# Minibinder design against endoribonuclease YbeY

Target, endoribonuclease YbeY from Alphaproteobacteria: MGITLLIRDARWRKTRSLGARLKRAAALALEQGASDSAASLVILLTDDKRLRALNSSFRGKDKPTNVLSFPAAANRDGYLGDIAVAYGVAAAEARDAGKSLADHAAHLVVHGVLHLLGFDHRTARQAKVMESLEVKVLKTLHIADPYGRKVA

Starting design, a 72-residue minibinder: DLQVKRIEFKLALAEYNDNVRKARRSGGPSRAAIIAIILSGLKAKYLLRQIAAELDDEDGDPEIASMFRAVN

Predicted complex (target, then binder):
């Protein structure tokens, strides 16, 4: 598995071992859609300005966002694409939710990997399946269910 | 690495598009806005040439073709 981490905002470096933790989160998420081939992806940890510019240029939405996924075209190398995370939005969301940035960033990375595996591109029902997979992966990482404590 | 260059190209292109959009809002670009457009555009084109050079064995790569369309 080839998970490459790029840091383009120094504030991400404040949390020791965050990179290793995010790579592990991505690896576990890849297992949800894993095939018989080795998968690879890039995680970009950047600032809000860069992610907003990416969102505008490639999604046509000029607004803040926390995470973007850029699926690669089909290929034989197992390269799935890229995930980009915005520091300021992610940090604010973590504070508002009473979570560590590390736990929240891991969730955003898992979310992004599931997008690369194709879970978000079909229906609202697919989004619900995607949330269930996120909770499953996060439980393995000892991260609380981010979608609340609703009991059926 | 090629995967790293691909995301760096997307960043440079996004910066270029952002600079162009900002210049349009002002009704005419300042000298600084023009310089920002030129520098970000040159960075995107440099990265694209580096990507293309690494893909000489993959002529007609659809992702590369899409990148060329994005800079035009």
């Amino acid at each position: 598995m080839g998970i490459t981490l790029l840091i383009r905002d120094a504030r991400w470096r404040k949390t020791r071992s965050l990179g290793a933790r995010l790579k592990r989160a991505a690896a576990l998420a890849l297992e949800q859609g894993a095939s018989d081939s080795a998968a690879s992806l890039v995680i970009l940890l950047t600032d809000d300005k860069r992610l907003r510019a990416l969102n505008s240029s490639f999604r046509g939405k000029d607004k803040p966002t926390n995470v973007l996924s850029f699926p690669a075209a089909a290929n034989r190398d197992g390269y799935l694409g890229d995930i980009a995370v915005a520091y300021g939005v992610a940090a604010a969301e973590a504070r508002d939710a009473g979570k560590s940035l590390a736990d929240h960033a891991a969730h955003l990375v898992v979310h992004g990997v599931l997008h690369l595996l194709g879970f978000d591109h079909r229906t609202a029902r697919q989004a619900k399946v995607m949330e269930s997979l996120e909770v499953k992966v996060l439980k393995t990482l000892h991260i609380a269910d981010p979608y609340g404590r609703k009991v059926a | 690495d090629l995967q790293v260059k691909r995301i760096e190209f997307k960043l440079a292109l996004a910066e270029y598009n952002d600079n162009v959009r900002k210049a349009r809002r002002s009704g005419g670009p300042s000298r600084a806005a023009i310089i920002a457009i030129i520098l970000s555009g040159l960075k995107a084109k440099y990265l694209l040439r580096q990507i293309a050079a690494e893909l000489d064995d993959e002529d007609g790569d659809p992702e590369i073709a899409s990148m060329f369309r994005a800079v035009n």

The starting binder lays its first helix across a site made of target strands (L6, L44, F70, D82) and a neighbouring target helix (R50, A53, L54, S57, F58). Binder I7, L11 and A14 form the nonpolar middle of the contact. Around them, binder E8 and K10 make salt bridges with target R8 and D82, and binder N17 and R21 hydrogen-bond to target S57 and S56.

Every structure and binding outcome here comes from computation rather than experiment. Each round mutates the current lead, the best design up to that point, and is judged against it. All mutations are in the binder.

## The middle of helix 1

Round 1 tests L11M, and predicted binding of the target remains comparable. Binder L11 rests against target L44, R50 and L54. Methionine keeps the two leucines but lets go of R50, while binder P62 picks up target A73. A flexible nonpolar side chain of similar size appears to be an adequate substitute. The starting design remains the current lead.

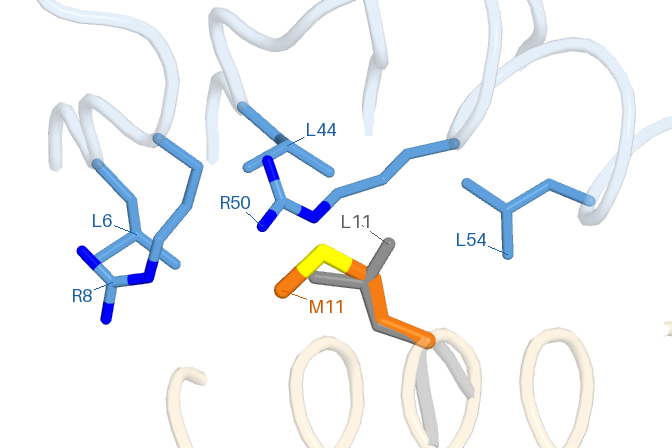
L11M near target L44, R50 and L54, with the old side chain in gray, the new one in orange and target residues in blue. Throughout, dashed lines are the polar contacts of just the one model drawn; some don't hold up in repeat predictions, and the text doesn't count them.

Round 2 tests K10A, which, from what the model says, likely enhances binding. The lysine lies along target F58 and F70 and pairs with target D82, whereas alanine touches only F58. Elsewhere, binder I7 now reaches target F70, binder F68 meets target F58, and binder A70 meets target R59. The smaller residue may let these neighbours settle closer, making up for the lost salt bridge. K10A is carried forward.

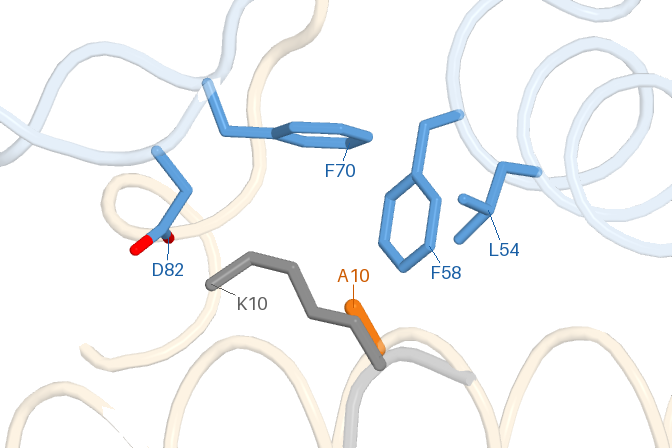
K10A with target L54, F58, F70 and D82.

Round 3 tests L11H+D18N, and in this variant modelled recognition of the target is far poorer. Beforehand, binder L11 sits among target L44, R50 and L54, and binder D18 only grazes target K49. Afterwards the binder cannot be placed reliably. A polar histidine in a leucine-lined patch is the likelier cause, although the two mutations are not tested separately. Neither is kept.

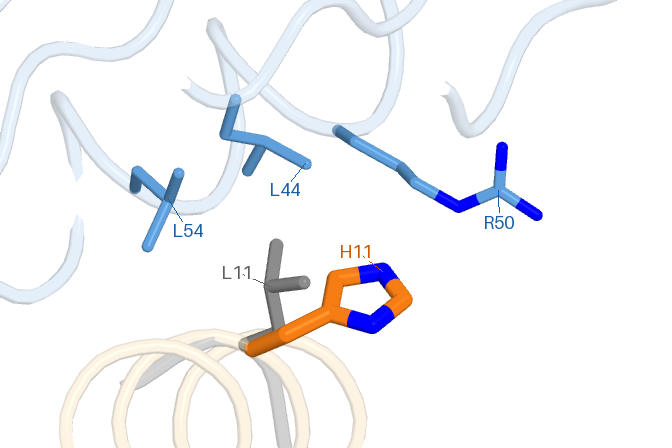
L11H with target L44, R50 and L54.

In round 4, after D1N+A10R, the predicted affinity for the target is lower. Binder position 1 makes no lasting contact in either form. Arginine at position 10 adds target F70 and a salt bridge with target D82 to the alanine's F58 contact. However, the binder shifts, pulling its F68 off target F58 and its A70 off target R59 and F70. This resembles round 2 in reverse and suggests crowding by the long side chain, though D1N may contribute. The pair is dropped.

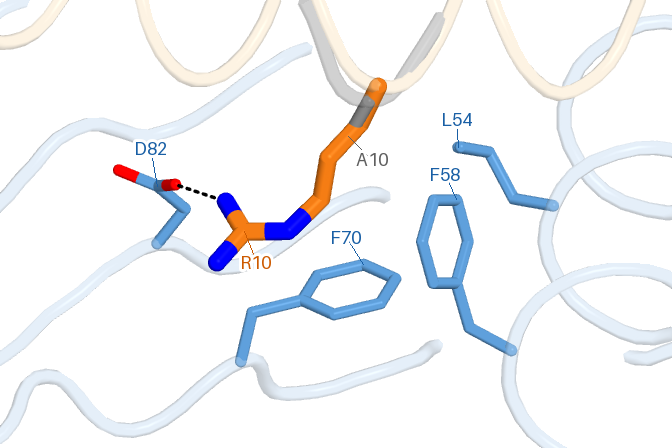
A10R with target L54, F58, F70 and D82.

## Around target F58 and the adjoining strands

Round 5 tests F68V, and computed binding deteriorates. The ring of binder F68, on helix 3, leans against target F58; with valine, no dependable binding pose emerges. Valine is shorter and less suited to a helix, so it may both fall short of the target and unsettle this part of the binder. F68 stays.

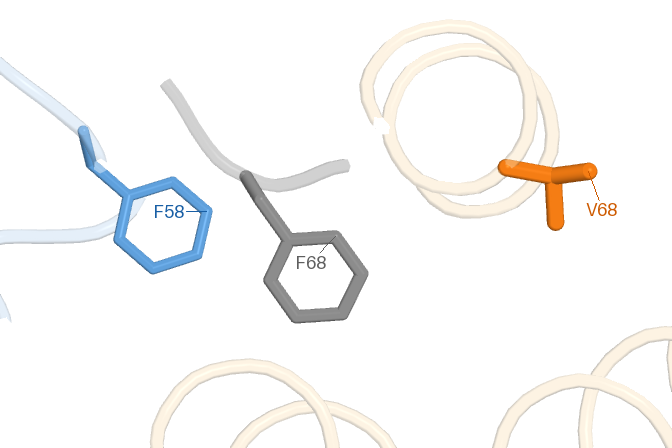
F68V beside target F58, with the variant overlaid on the earlier design's pose.

Round 6 tests V4I, which the model suggests likely has no effect on binding. Binder V4 touches target L6, and the longer isoleucine also reaches target T4. The extra contact lies near the rim of the site, where it may bury too little surface to matter. The current lead keeps V4.

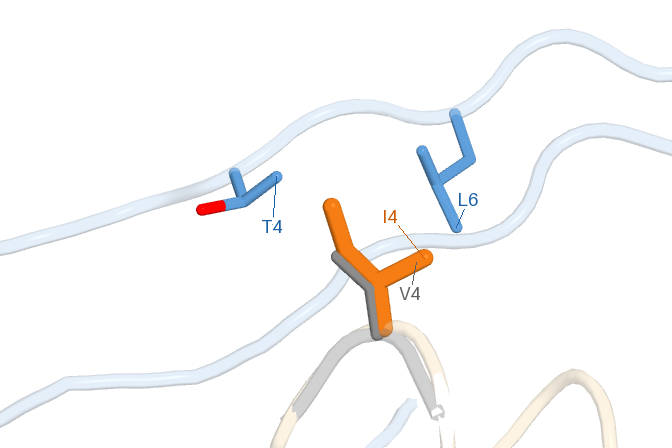
V4I with target T4 and L6.

In round 7, the L13Y variant is predicted to recognise the target better. In the current lead, binder L13 only brushes target S57 and F58, while tyrosine sits firmly against both. Its larger, flat ring plausibly closes a gap and gives target F58 an aromatic partner. L13Y joins K10A in the current lead.

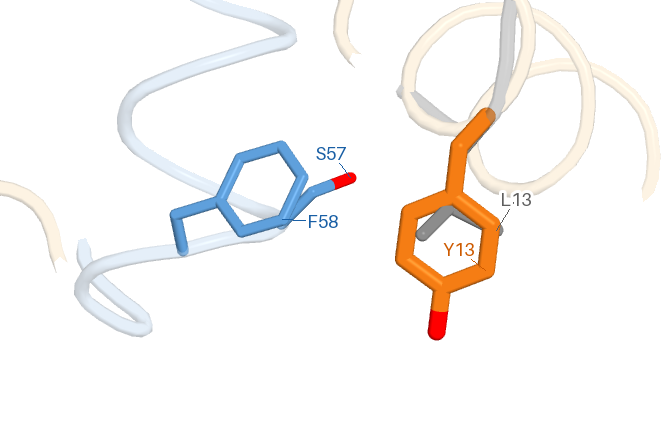
L13Y with target S57 and F58.

Round 8 tests I7V+A10K, after which the expected affinity is higher. Binder I7 contacts target L44, F70 and D82; valine keeps L44 and D82 but exchanges F70 for target L6 and V42. The restored binder K10 again spans target F58 and F70 and forms its salt bridge with target D82. Binder Q3 gains target V42, and binder S66 gains target A72 and a hydrogen bond to the backbone of target A73. Meanwhile, binder R6 loses target A72 and Y79, and binder F68 eases away from target F58.

Removing this lysine is favoured in round 2, so its value seems to depend on its neighbours. One reading is that isoleucine at position 7 and a long side chain at position 10 compete for target F70, and valine relieves the competition. Binder Y13 is also present now, and neither mutation can be credited alone. Both are kept, making the current lead I7V+L13Y relative to the start.

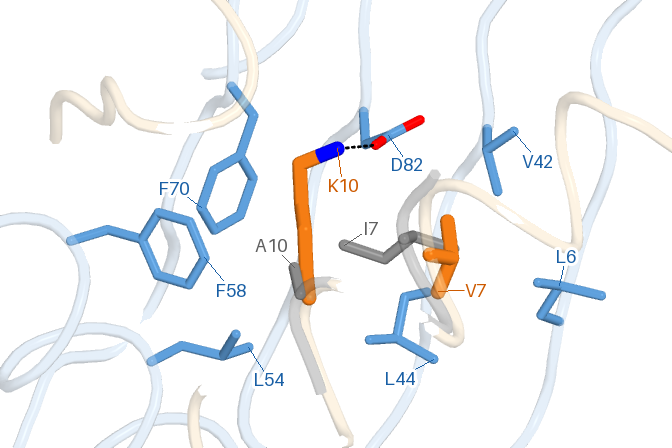
I7V+A10K with target L6, V42, L44, F58, F70 and D82.

## The binder loop near target R76

Round 9 tests D56K, and predicted binding deteriorates. Binder D56 forms a salt bridge with target R76, whereas lysine finds no stable partner. The binder also moves, separating its Q3, Y13 and S66 from target V42, S57 and A72, respectively. Reversing the charge probably removes an attraction that helps orient the whole binder. D56 is retained.

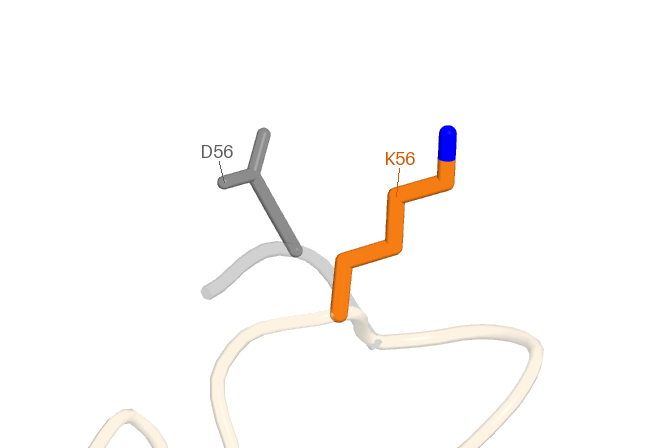
D56K, with the old binder overlaid on the new pose.

## The contact with target A53 and L54

Round 10 tests A14F, which, according to the model, likely diminishes binding sharply. The methyl group of binder A14 fits against target A53 and L54, and with phenylalanine there is no trustworthy pose. The two helices probably approach too closely here to admit a ring. The mutation is discarded.

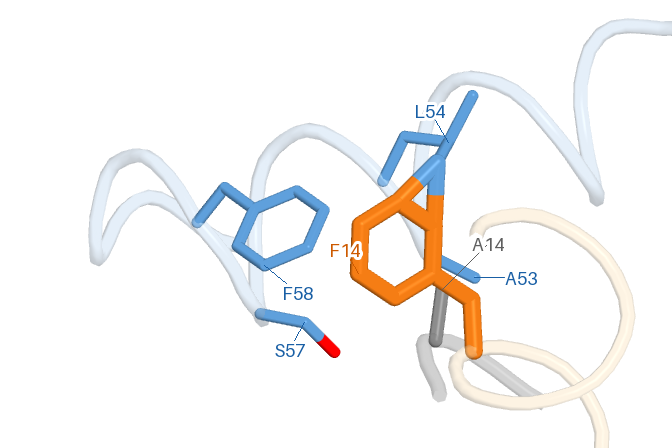
A14F with target A53, L54, S57 and F58.

Round 11 tests A14Y, and in this variant computed recognition is far poorer. The alanine's fit against target A53 and L54 again gives way to an uncertain placement of the binder. The ring fares badly with or without a hydroxyl, which points to bulk as the problem. The current lead keeps A14.

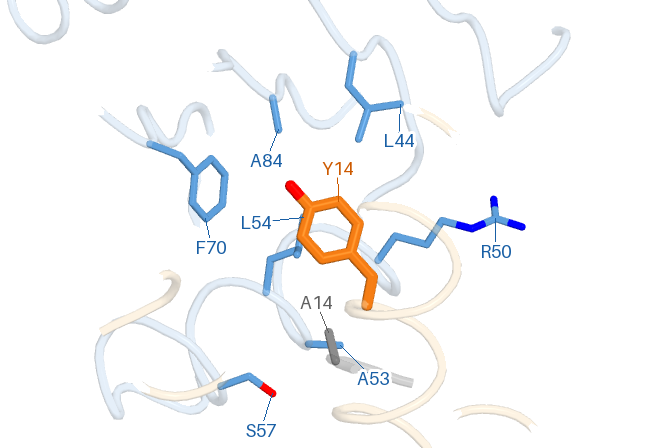
A14Y among target R50, A53, L54 and S57, with the variant overlaid on the earlier design's pose.

## Helix 3 and its flanking loops

In round 12, after V71T, the modelled affinity is about the same. Binder V71 makes a backbone-to-backbone hydrogen bond with target S69 and lies against target S69, P71 and H115. Threonine, similar in shape but more polar, preserves only the hydrogen bond and the H115 contact. Those may be the interactions that matter most here. V71 stays.

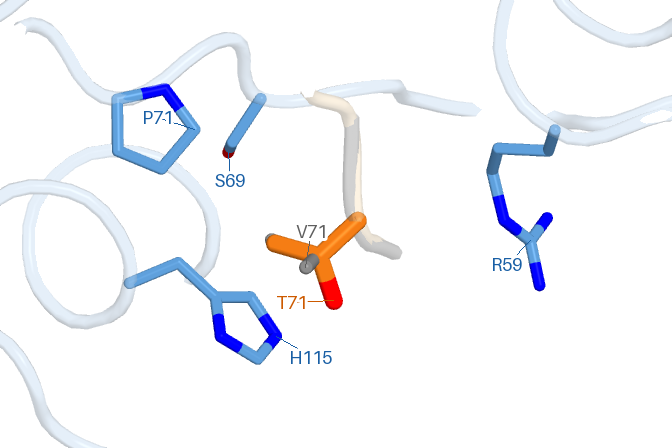
V71T with target R59, S69, P71 and H115.

Round 13 tests F68M, and predicted binding deteriorates greatly. Binder F68 by now only skims target F58, and methionine holds no contact of its own. The pose changes: binder M67 moves onto target F58, while binder Q3, Y13 and S66 lose target V42, S57 and A72. So faint a direct contact hardly explains the drop. Taken with F68V, the result suggests that the ring supports the binder's own shape. F68M is not kept.

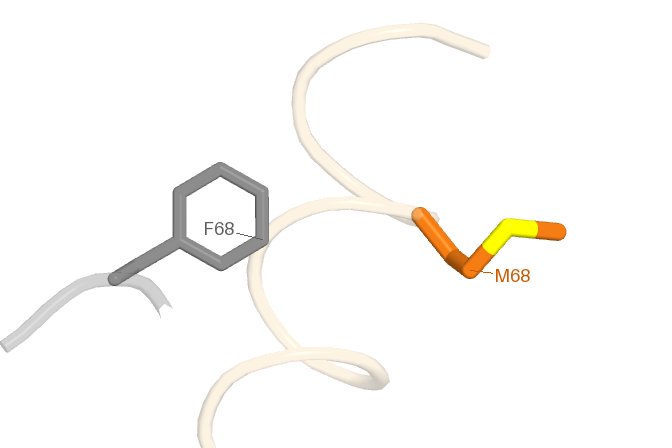
F68M, with the old binder overlaid on the new pose.

Round 14 tests D57G, and the model indicates that it likely enhances binding. Neither aspartate nor glycine at this loop position stays in touch with the target, so the contacts do not explain the gain. Glycine might let the loop turn with less strain. D57G enters the current lead.

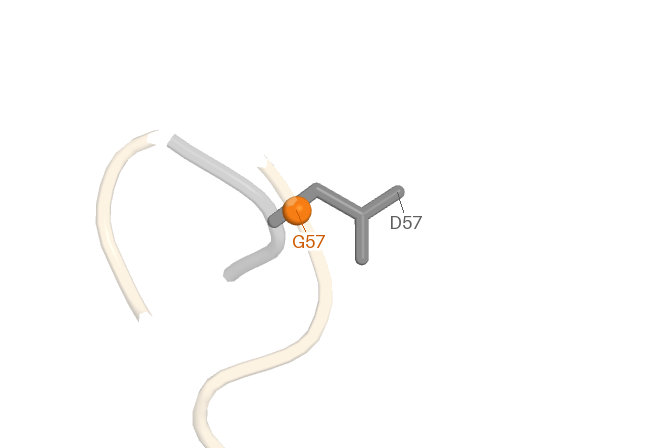
Close-up of D57G in the binder.

In round 15, the E63F+A70P variant shows far poorer predicted recognition. Binder E63 rests on target N75, a contact that phenylalanine gives up. Proline at position 70 keeps the alanine's contacts with target R59 and F70 and adds target F58, but binder V71 slips off target P71. Proline may constrain the tail unfavourably, or the new phenylalanine may be poorly accommodated; the two effects cannot be separated. Both mutations are dropped.

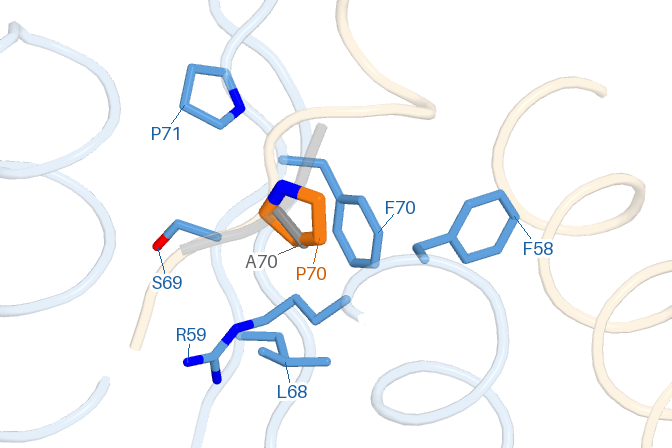
A70P with target F58, R59, F70 and P71.

Round 16 tests P62K, after which the computed affinity is higher. Proline and lysine both make only glancing contact with target A73, so direct contacts offer no explanation. A freer backbone at the start of helix 3, or a positive charge in an acidic stretch of the binder, might help. P62K is kept.

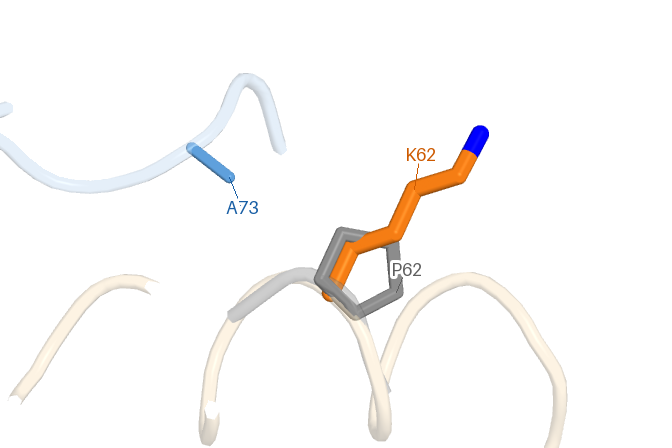
P62K beside target A73.

## The whole interface

The best design overall is I7V+L13Y+D57G+P62K, with the original K10 restored. It is predicted to bind far better than the start, and its interface is modelled with confidence.

Final sequence: DLQVKRVEFKLAYAEYNDNVRKARRSGGPSRAAIIAIILSGLKAKYLLRQIAAELDGEDGDKEIASMFRAVN

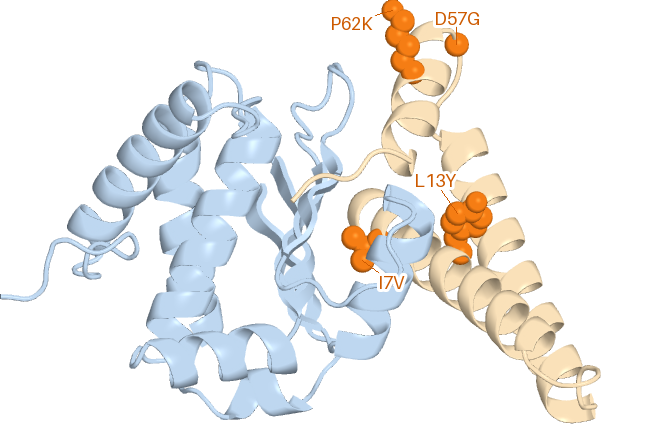
The final complex, with the target in pale blue, the binder in pale orange and the side chains that differ from the start as orange spheres.

The predictions favour a binder whose first helix matches side-chain size to the space available. Position 11 suits leucine or methionine against target L44 and L54, position 14 suits a small alanine against target A53 and L54, and position 13 benefits from tyrosine against target S57 and F58. Lysine at position 10, paired with target D82, does well alongside binder V7 and Y13, while alanine is preferred with the original I7 and L13. Binder E8, N17 and R21 supply polar contacts to target R8, S57 and S56, though they are never varied.

At the other end, the favoured design holds binder S66 against target A72 and A73, and runs its tail past target R59, F70 and H115, with a backbone hydrogen bond from binder position 71 to target S69. The predictions also favour keeping binder D56 and F68, with glycine at 57 and lysine at 62. They argue against aromatic bulk at 14, a positive charge at 56, and valine or methionine at 68. Histidine at 11, phenylalanine at 63 and proline at 70 also call for caution, though each is seen only in a double mutant.